# A minibinder for Dictyostelium superoxide dismutase 5

Our target is superoxide dismutase [Cu-Zn] 5 from Dictyostelium discoideum.

Target sequence: MSAICVIKGDGVDGIINFKQNDNKSPVIISGVISGLKEGKHGFHVHEFGDTTNGCLSAGAHFNPFKKEHGSPNDENRHVGDLGNIESNKDKKSIINITDNIITLFGQNSIIGRSIVVHDKEDDLGRGNSQDSKITGNAGSRLGCGIIALSKI

Starting binder: GLVFEPKLHKDLTDEEALELLEEFINAVRAEMKKRGVVFTHTFAGFITSPDPDDHGNVLSVVFFDGKTGKDYAFYYNYRTGKLIERSHDQ

In silico complex, binder last:
């Protein structure tokens, strides 16, 4: 199964592809996002594919199991907790992520939800504030898009 | 050890970068499998070089092994062929 997300924001553009062979396979996310300043940026699946108020209408991290925010490697993580992407000195993020918690199948499918890329580095639930366990202190939403079914 | 010897590039298009990154991921996964390391999440990207003597971009592949508590990071300089492996305890 394949999905696509077109990322849009002020000075931020990207295309992200999702591939999952079957319900028991990892999801592979690959693509390019341009316009992010050099460094790490929080990268998450948010609950709603709703861009009626820019990225704010996307809601919170997709968290169907009511867990805390964490790193992608933590058992205690939101389903949407994909960690950070990194933009290089040319403001380009060329990425390939493999994750076993997100899925394109079933009730907790990410299709119809959103990707949001953030201004700041996600602290992966390791920060010194209560917000670390909710948002990862990743800051404002620089770009987002709806995750939609795509052709193979 | 890790064997990854593609042709060198001065510059990469986005398409070339995505393709080379996938090849690098496959090489790293094969090496980590030989070492008996199992990962569930990986990040791979095209990042600013961590080498203080390099001012360009490099390919990166990062894994976390929950059994040993170590992060593994592999960097490949597509201009020179230089490979760097780093590991850190939790």
């Amino acid at each position: 199964m394949s999905a696509i997300c077109v990322i849009k924001g002020d000075g931020v553009d990207g295309i992200i592809n999702f591939k999952q062979n079957d319900n028991k396979s990892p999801v592979i996310i690959s693509g390019v996002i341009s316009g992010l300043k050099e460094g790490k940026h929080g990268f998450h699946v948010h609950e709603f594919g709703d861009t009626t108020n820019g990225c704010l209408s996307a809601g919170a991290h997709f968290n169907p199991f009511k867990k805390e925010h964490g790193s992608p490697n933590d058992e205690n993580r939101h389903v949407g907790d994909l960690g950070n992407i990194e933009s290089n000195k040319d403001k380009k993020s060329i990425i390939n992520i493999t994750d076993n918690i997100i899925t394109l199948f079933g009730q907790n499918s990410i299709i119809g939800r959103s990707i949001v890329v953030h201004d700041k580095e996600d602290d992966l639930g390791r920060g010194n504030s209560q917000d670390s366990k909710i948002t990862g202190n990743a800051g404002s939403r620089l770009g987002c898009g709806i995750i939609a079914l795509s052709k193979i | 050890g890790l064997v990854f010897e593609p042709k060198l590039h001065k510059d990469l298009t986005d398409e070339e970068a995505l393709e080379l990154l996938e090849e690098f991921i496959n090489a790293v996964r094969a090496e980590m499998k030989k070492r008996g390391v199992v990962f569930t999440h990986t990040f791979a990207g095209f990042i600013t070089s961590p080498d203080p003597d390099d001012h360009g971009n490099v390919l990166s592949v990062v894994f976390f092994d929950g059994k040993t508590g170590k992060d593994y990071a592999f960097y490949y300089n597509y201009r020179t062929g230089k490979l760097i492996e780093r590991s850190h305890d939790q």

Every structure and outcome here is computed rather than measured, with each effect judged by comparing predicted interfaces.

## The binder's first strand and its neighbors

We begin with Asp14→Trp + Thr42→Leu + Ile47→Asp, a change that sharply decreases predicted affinity relative to the starting binder, our first incumbent. Beforehand, binder Asp14 forms a salt bridge with target Lys92, and binder Ile47 rests against target Glu86. Tryptophan cannot make that bridge, and aspartate would set one acid beside another. Either might hurt, but the variant has no reliable docking position to inspect.

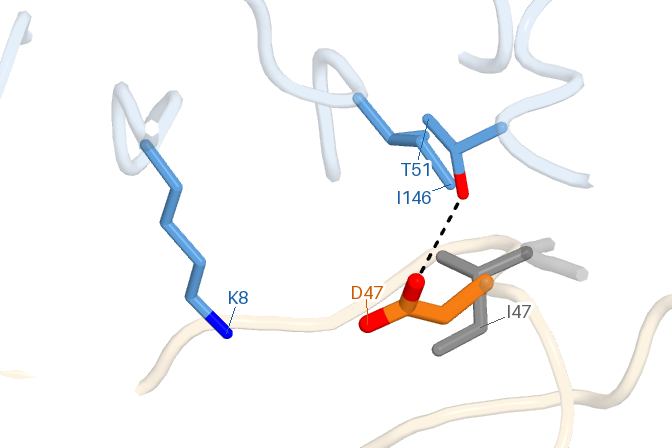
Ile47→Asp near target Lys8, Thr51 and Ile146, with the old binder overlaid on the new pose (old side chain gray, new orange, target residues blue). Only one of the repeated predictions is pictured each time, with dashes for its possible hydrogen bonds; the text follows the consensus of the predictions, so the two can differ.

The modeled complex suggests that Ala44→Val + His55→Glu + Phe64→Gln greatly loosens binding. The mutated positions keep their target partners, including Asn96 and Asn73, so their contacts do not explain the loss. The binder's helix does shift its contacts, perhaps because a branched valine needs more room than alanine.

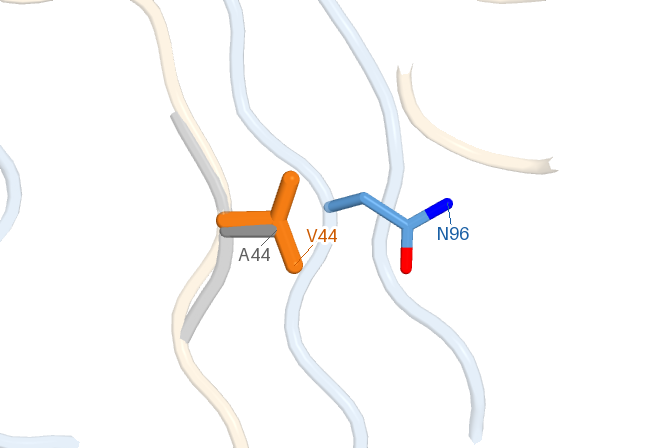
Ala44→Val beside target Asn96.

Predicted affinity for the Thr40→Asn + Thr42→Ile + Phe46→Val variant goes up, and it becomes the incumbent. Where binder Thr40 only grazed the target, Asn40 hydrogen-bonds to the backbone of target Asn73 and pairs its own backbone with target Asn100. Binder Ile42 and Val46 preserve backbone bonds to target Thr98 and Ile94, respectively. Both side chains suit a strand and may steady that pairing, though the three mutations share the credit.

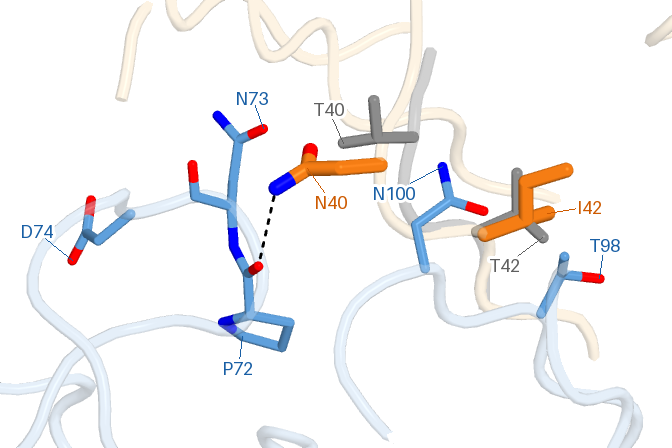
Thr40→Asn + Thr42→Ile with target Asn73, Thr98 and Asn100.

Here is the call for His41→Arg + Val46→Ser + Thr48→Glu: predicted binding is down. Binder His41 had a hydrogen bond to target Asp99, whereas arginine lands near the positive target Arg77. Likewise, binder Thr48 bonded to target Glu38, whereas glutamate confronts it with another negative charge. Repulsion at both ends of the strand is a plausible cause.

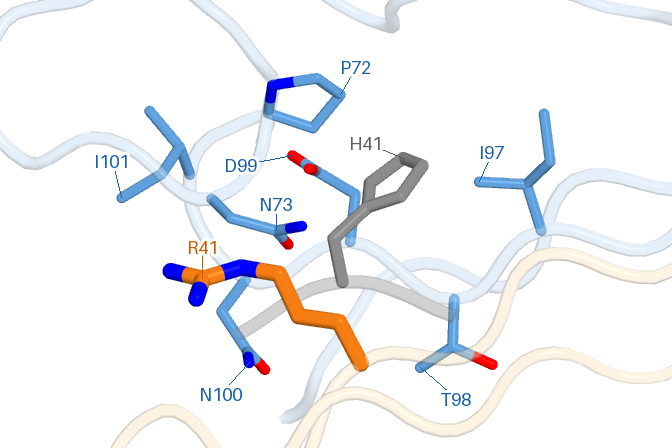
His41→Arg with target Pro72, Thr98 and Asp99.

## The middle and far end of the strand

Where Phe43→Ser + Ala44→Gly + Gly45→Ser is made, computed affinity slips slightly. Serine cannot reproduce the packing of binder Phe43 against target Ile85, Ile95 and Ile97, and glycine keeps only the backbone bond to target Asn96. So small a penalty suggests that this hydrophobic packing is not essential.

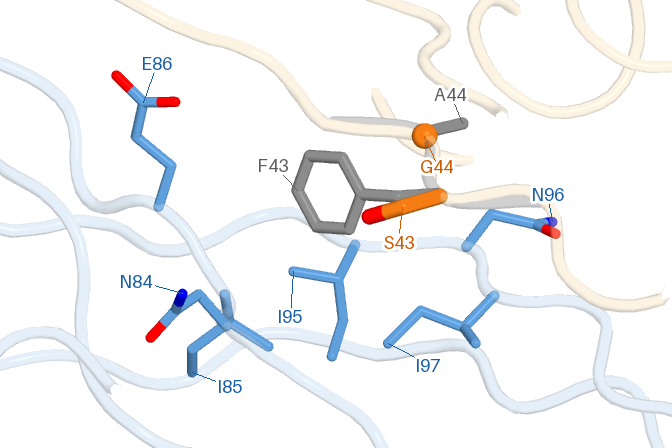
Phe43→Ser + Ala44→Gly with target Ile85, Ile95, Asn96 and Ile97.

In the next step, Ile47→Tyr + Thr48→His + Phe64→Ser decreases predicted affinity. The tyrosine reaches more of the target than isoleucine did, and the serine gains a hydrogen bond to target Asn73. But histidine gives up threonine's bonds to target Glu38 and the target Lys89 backbone, which may outweigh those additions.

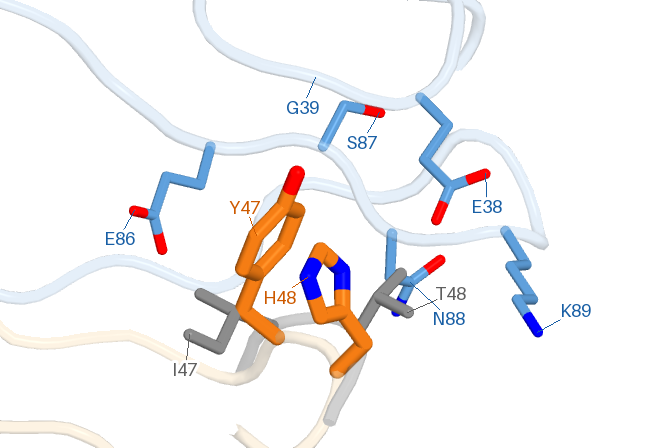
Ile47→Tyr + Thr48→His with target Glu38, Glu86, Asn88 and Lys89.

Modeling suggests that Asp14→Met + Ala44→Tyr + Ile47→His binds far more loosely than the incumbent. The binder's placement becomes uncertain, so we can reason only from the old contacts. Methionine cannot form the salt bridge to target Lys92, and tyrosine may be too large for alanine's place against target Asn96.

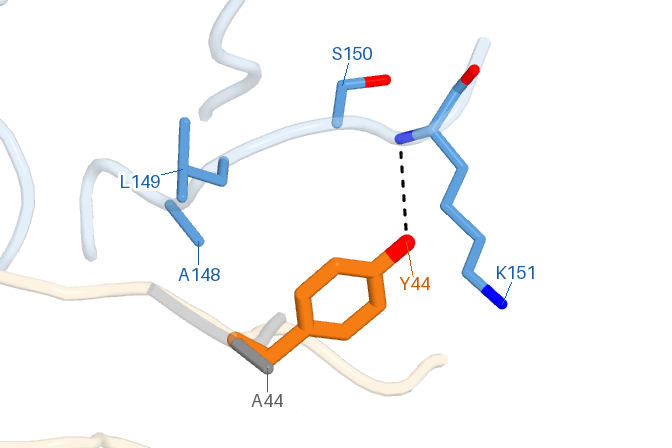
Ala44→Tyr near target Ala148 through Lys151, with the old binder overlaid on the new pose.

Predicted affinity for Asn40→Asp + Gly45→Gln + Ile47→Val goes down. Unlike glycine, the glutamine lies against target Ile85 and Ile95, and valine still meets target Glu86. Aspartate, however, loses the bond to the target Asn73 backbone. Its side chain cannot donate a hydrogen bond as asparagine's can, which may contribute.

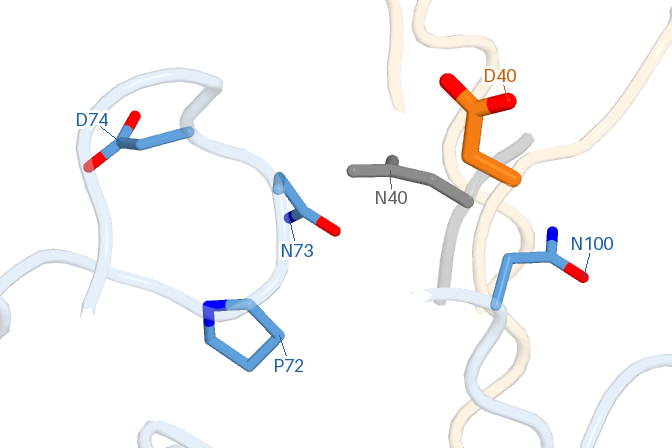
Asn40→Asp with target Asn73, Asp74 and Asn100.

For Leu18→Met + Phe43→His + His55→Glu, the computed call is roughly flat, and the incumbent stays. Methionine largely loses leucine's contact with target Gly31 and Ile94, while glutamate gains a backbone-mediated bond to target Lys89. Binder His43 keeps contact with target Ile97 and trades the remaining packing for a hydrogen bond to the target Asn84 backbone. Gains and losses may cancel.

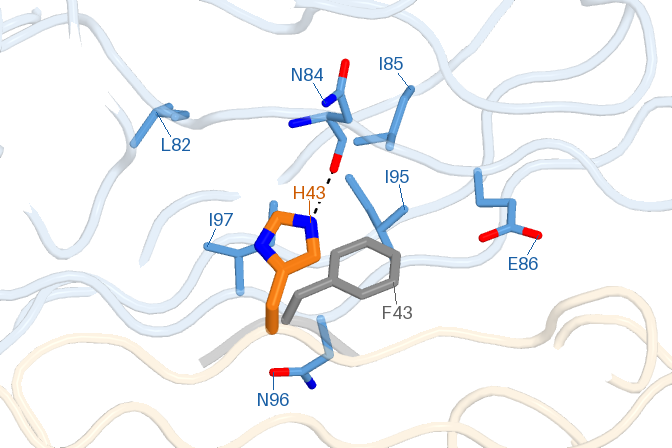
Phe43→His with target Asn84, Ile85 and Ile97.

With Thr48→Pro + His55→Pro + Phe64→Arg, predicted affinity climbs, and we carry all three forward. Binder Pro48 exchanges threonine's hydrogen bonds for a seat against target Glu38, Glu86, Asn88 and Lys89. Binder Pro55 only brushes the target, but might stiffen its own loop. Binder Arg64 stays against target Asn73, despite the positive target Arg126 nearby. The fit of Pro48 is an attractive explanation, although nothing isolates it.

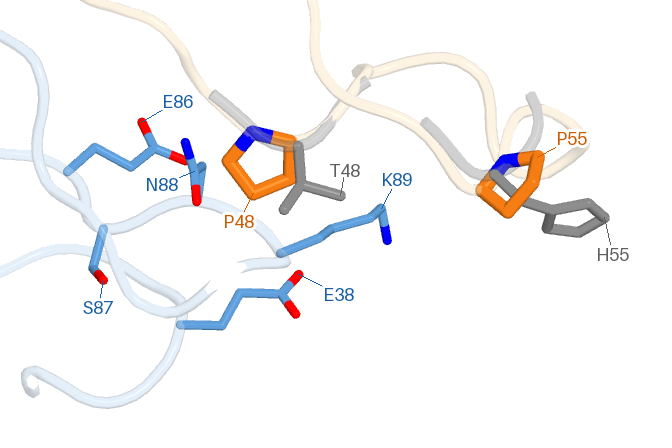
Thr48→Pro + His55→Pro with target Glu38, Glu86, Asn88 and Lys89.

The Ala17→Trp + Phe43→His + Arg64→Gln change decreases modeled affinity. Tryptophan reaches only target Ile94, as alanine did, and histidine again bonds to the target Asn84 backbone. Glutamine removes the charge near target Arg126, yet the variant still loses. Bulk on the binder's helix may be the trouble, but the contacts leave this open.

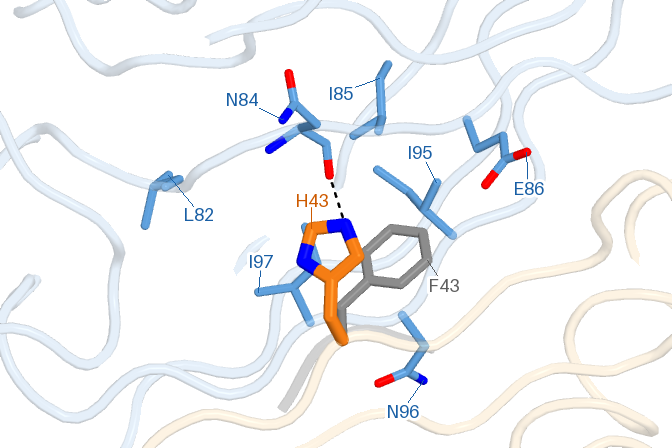
Phe43→His among target Asn84, Ile95 and Ile97.

## The flanking loops and adjoining strands

The model suggests that Asn40→Val + Val46→Thr + Asn57→Asp drastically loosens binding, and it settles on no dependable arrangement. In the incumbent, binder Asn40 hydrogen-bonds to target Asn100, and binder Asn57 to target Asp90. Valine has no polar side chain to offer the former, and aspartate could repel the latter.

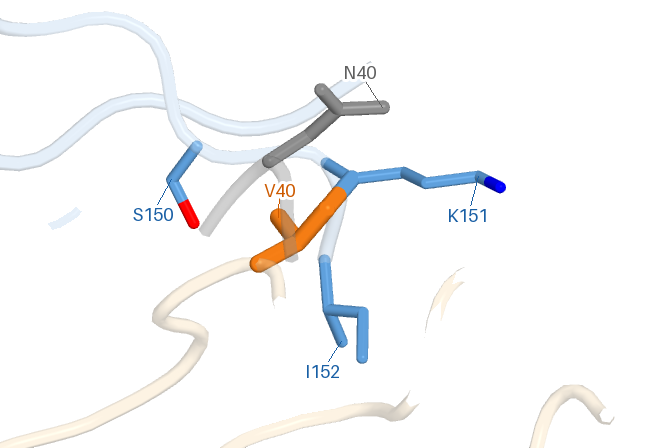
Asn40→Val near target Ser150, Lys151 and Ile152, with the old binder overlaid on the new pose.

Predicted affinity for Asn40→Val + Ile42→Met + Arg64→Leu goes down steeply. These positions previously met target Asn100, Thr98 and Asn73, but the new complex is too uncertain to read. Sharing Asn40→Val with the previous step makes that mutation a suspect.

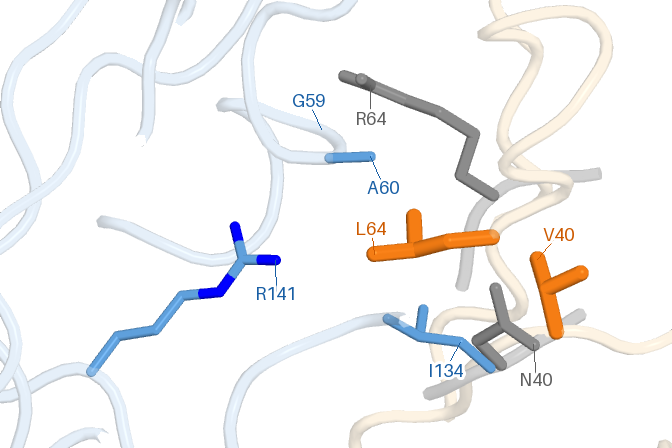
Arg64→Leu + Asn40→Val near target Gly59, Ala60, Ile134 and Arg141, with the old binder overlaid on the new pose.

The call for Ile47→Ala + Gly56→Asn + Arg64→Phe is that modeled binding is down. Alanine still touches target Glu86, though it offers less surface than isoleucine, and asparagine hardly reaches target Lys89. Phenylalanine keeps contact with target Asn73. Once again, removing the charge near target Arg126 is not enough to improve a variant.

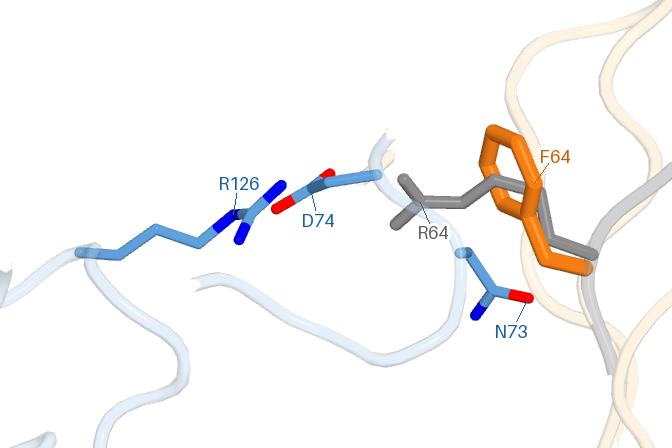
Arg64→Phe with target Asn73, Asp74 and Arg126.

Where Arg29→Val + Phe39→Ile + Phe43→Asn is made, predicted affinity climbs slightly, giving a new incumbent. Binder Val29 drops arginine's bond to target Thr98, and binder position 39 still only skims target Asn100. Binder Asn43 abandons the target's isoleucine patch for a hydrogen bond to the target Asn84 backbone. An exposed backbone group can apparently make a polar residue workable beside a greasy surface.

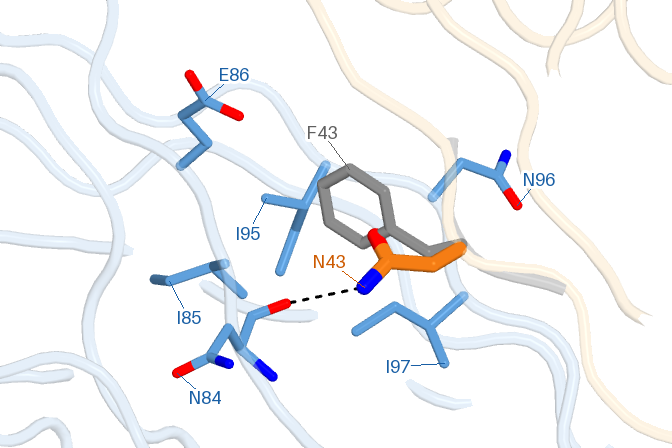
Phe43→Asn with target Asn84, Ile85, Ile95 and Ile97.

## Along the target's edge, from Asn96 to Asn100

The Asn40→Ser + Ile42→Met + Ala44→Ser change greatly decreases predicted affinity. In the incumbent, these positions pair their backbones with target Asn100, Thr98 and Asn96. Altering them together may unsettle that pairing, although there is no trustworthy new structure to confirm it.

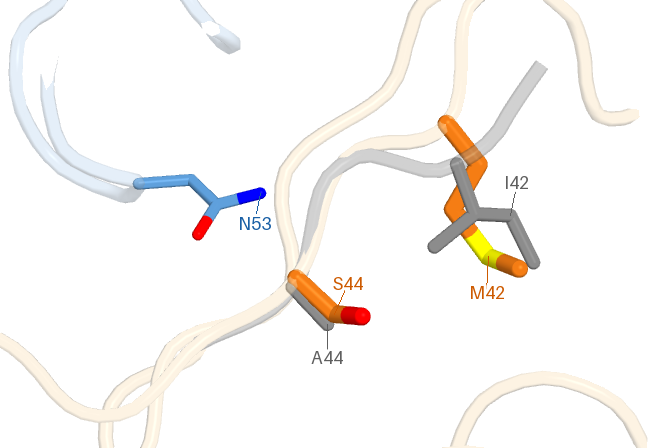
Ala44→Ser + Ile42→Met near target Asn53, with the old binder overlaid on the new pose.

The modeled complex suggests that Asn40→Thr + Ile42→His + Pro48→Gln loosens binding. Histidine adds hydrogen bonds to target Asn96 and Thr98, but threonine loses asparagine's side-chain bond to target Asn100. Of proline's partners, glutamine retains only target Lys89, and the backbone bond from binder Val46 to target Ile94 disappears. The strand's far end may be lifting away.

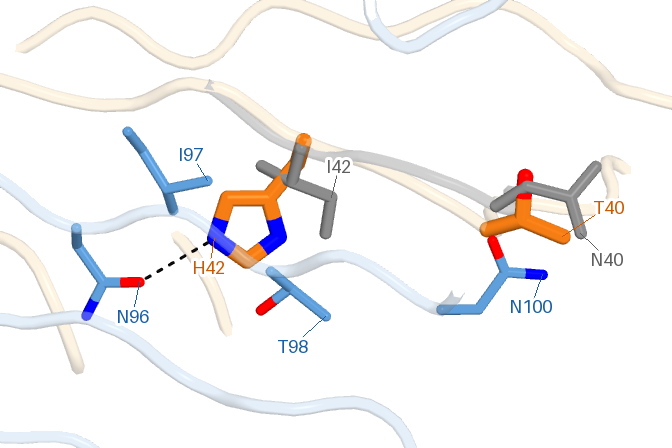
Ile42→His + Asn40→Thr with target Asn96, Thr98 and Asn100.

Predicted affinity for Leu8→Val + His41→Tyr + Ala44→Gly stays about the same, so we keep the incumbent. Binder position 8 has no lasting target contact. Tyrosine trades histidine's hydrogen bonds for one to the target Leu82 backbone and packs more broadly, perhaps offsetting the loss of alanine's methyl against target Asn96.

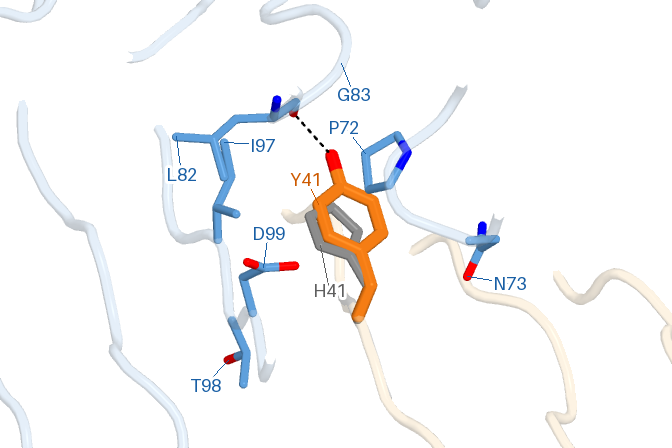
His41→Tyr with target Pro72, Leu82, Ile97 and Asp99.

Here is the call for Leu8→Pro + Ile42→Met + Thr68→Ser: predicted binding is essentially flat, and the incumbent stands. Neither loop mutation makes a steady contact, and methionine preserves isoleucine's backbone bond and packing with target Thr98. This suggests that the earlier large losses involving Ile42→Met depended on the accompanying mutations.

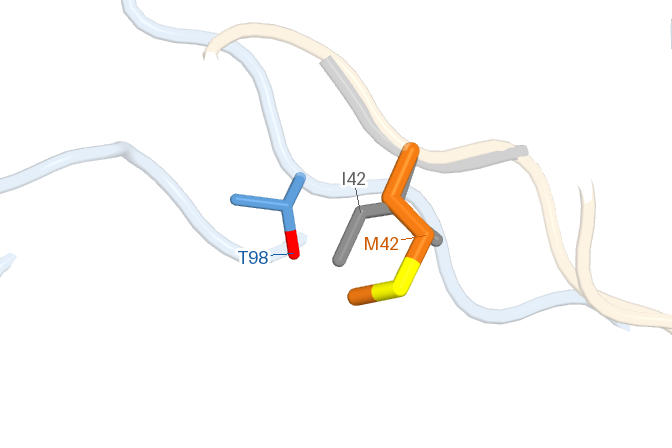
Ile42→Met beside target Thr98.

## The whole interface

The best design carries Arg29→Val + Phe39→Ile + Thr40→Asn + Thr42→Ile + Phe43→Asn + Phe46→Val + Thr48→Pro + His55→Pro + Phe64→Arg. It is predicted to bind far better than the start, with a confidently modeled interface.

Final binder: GLVFEPKLHKDLTDEEALELLEEFINAVVAEMKKRGVVINHINAGVIPSPDPDDPGNVLSVVFRDGKTGKDYAFYYNYRTGKLIERSHDQ

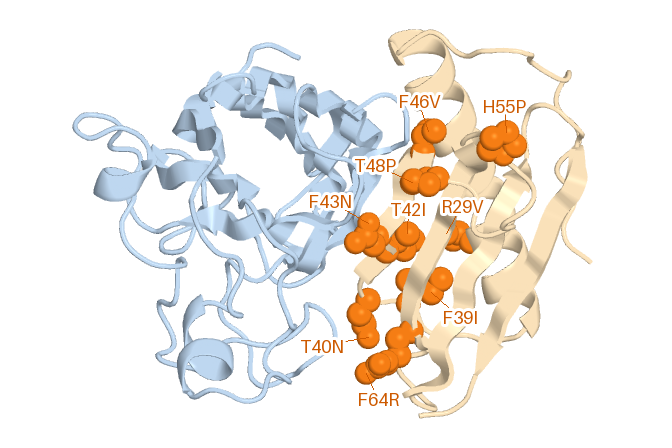
The final complex, with the target pale blue, the binder pale orange and side chains that differ from the start as orange spheres.

So what does this target want? The mutations come in groups, so each preference is an inference. The predictions favor a binder strand whose positions 40, 42, 44 and 46 pair backbones with target Asn100, Thr98, Asn96 and Ile94. They prefer asparagine at 40, isoleucine or methionine at 42, alanine at 44 (glycine costs little) and valine at 46.

Between and beyond those binder positions, they accept histidine or tyrosine at 41 and a hydrogen-bonding side chain at 43, and favor isoleucine at 47 and proline at 48. On the flanks, they favor keeping binder Asp14 opposite target Lys92, binder Asn57 opposite target Asp90 and binder Arg64 against target Asn73.

The predictions argue against replacing binder Asn40 or Ile47, enlarging position 44, or making position 46 polar. They also disfavor arginine at 41 and acids at 47, 48 or 57, where the target already presents the same charge.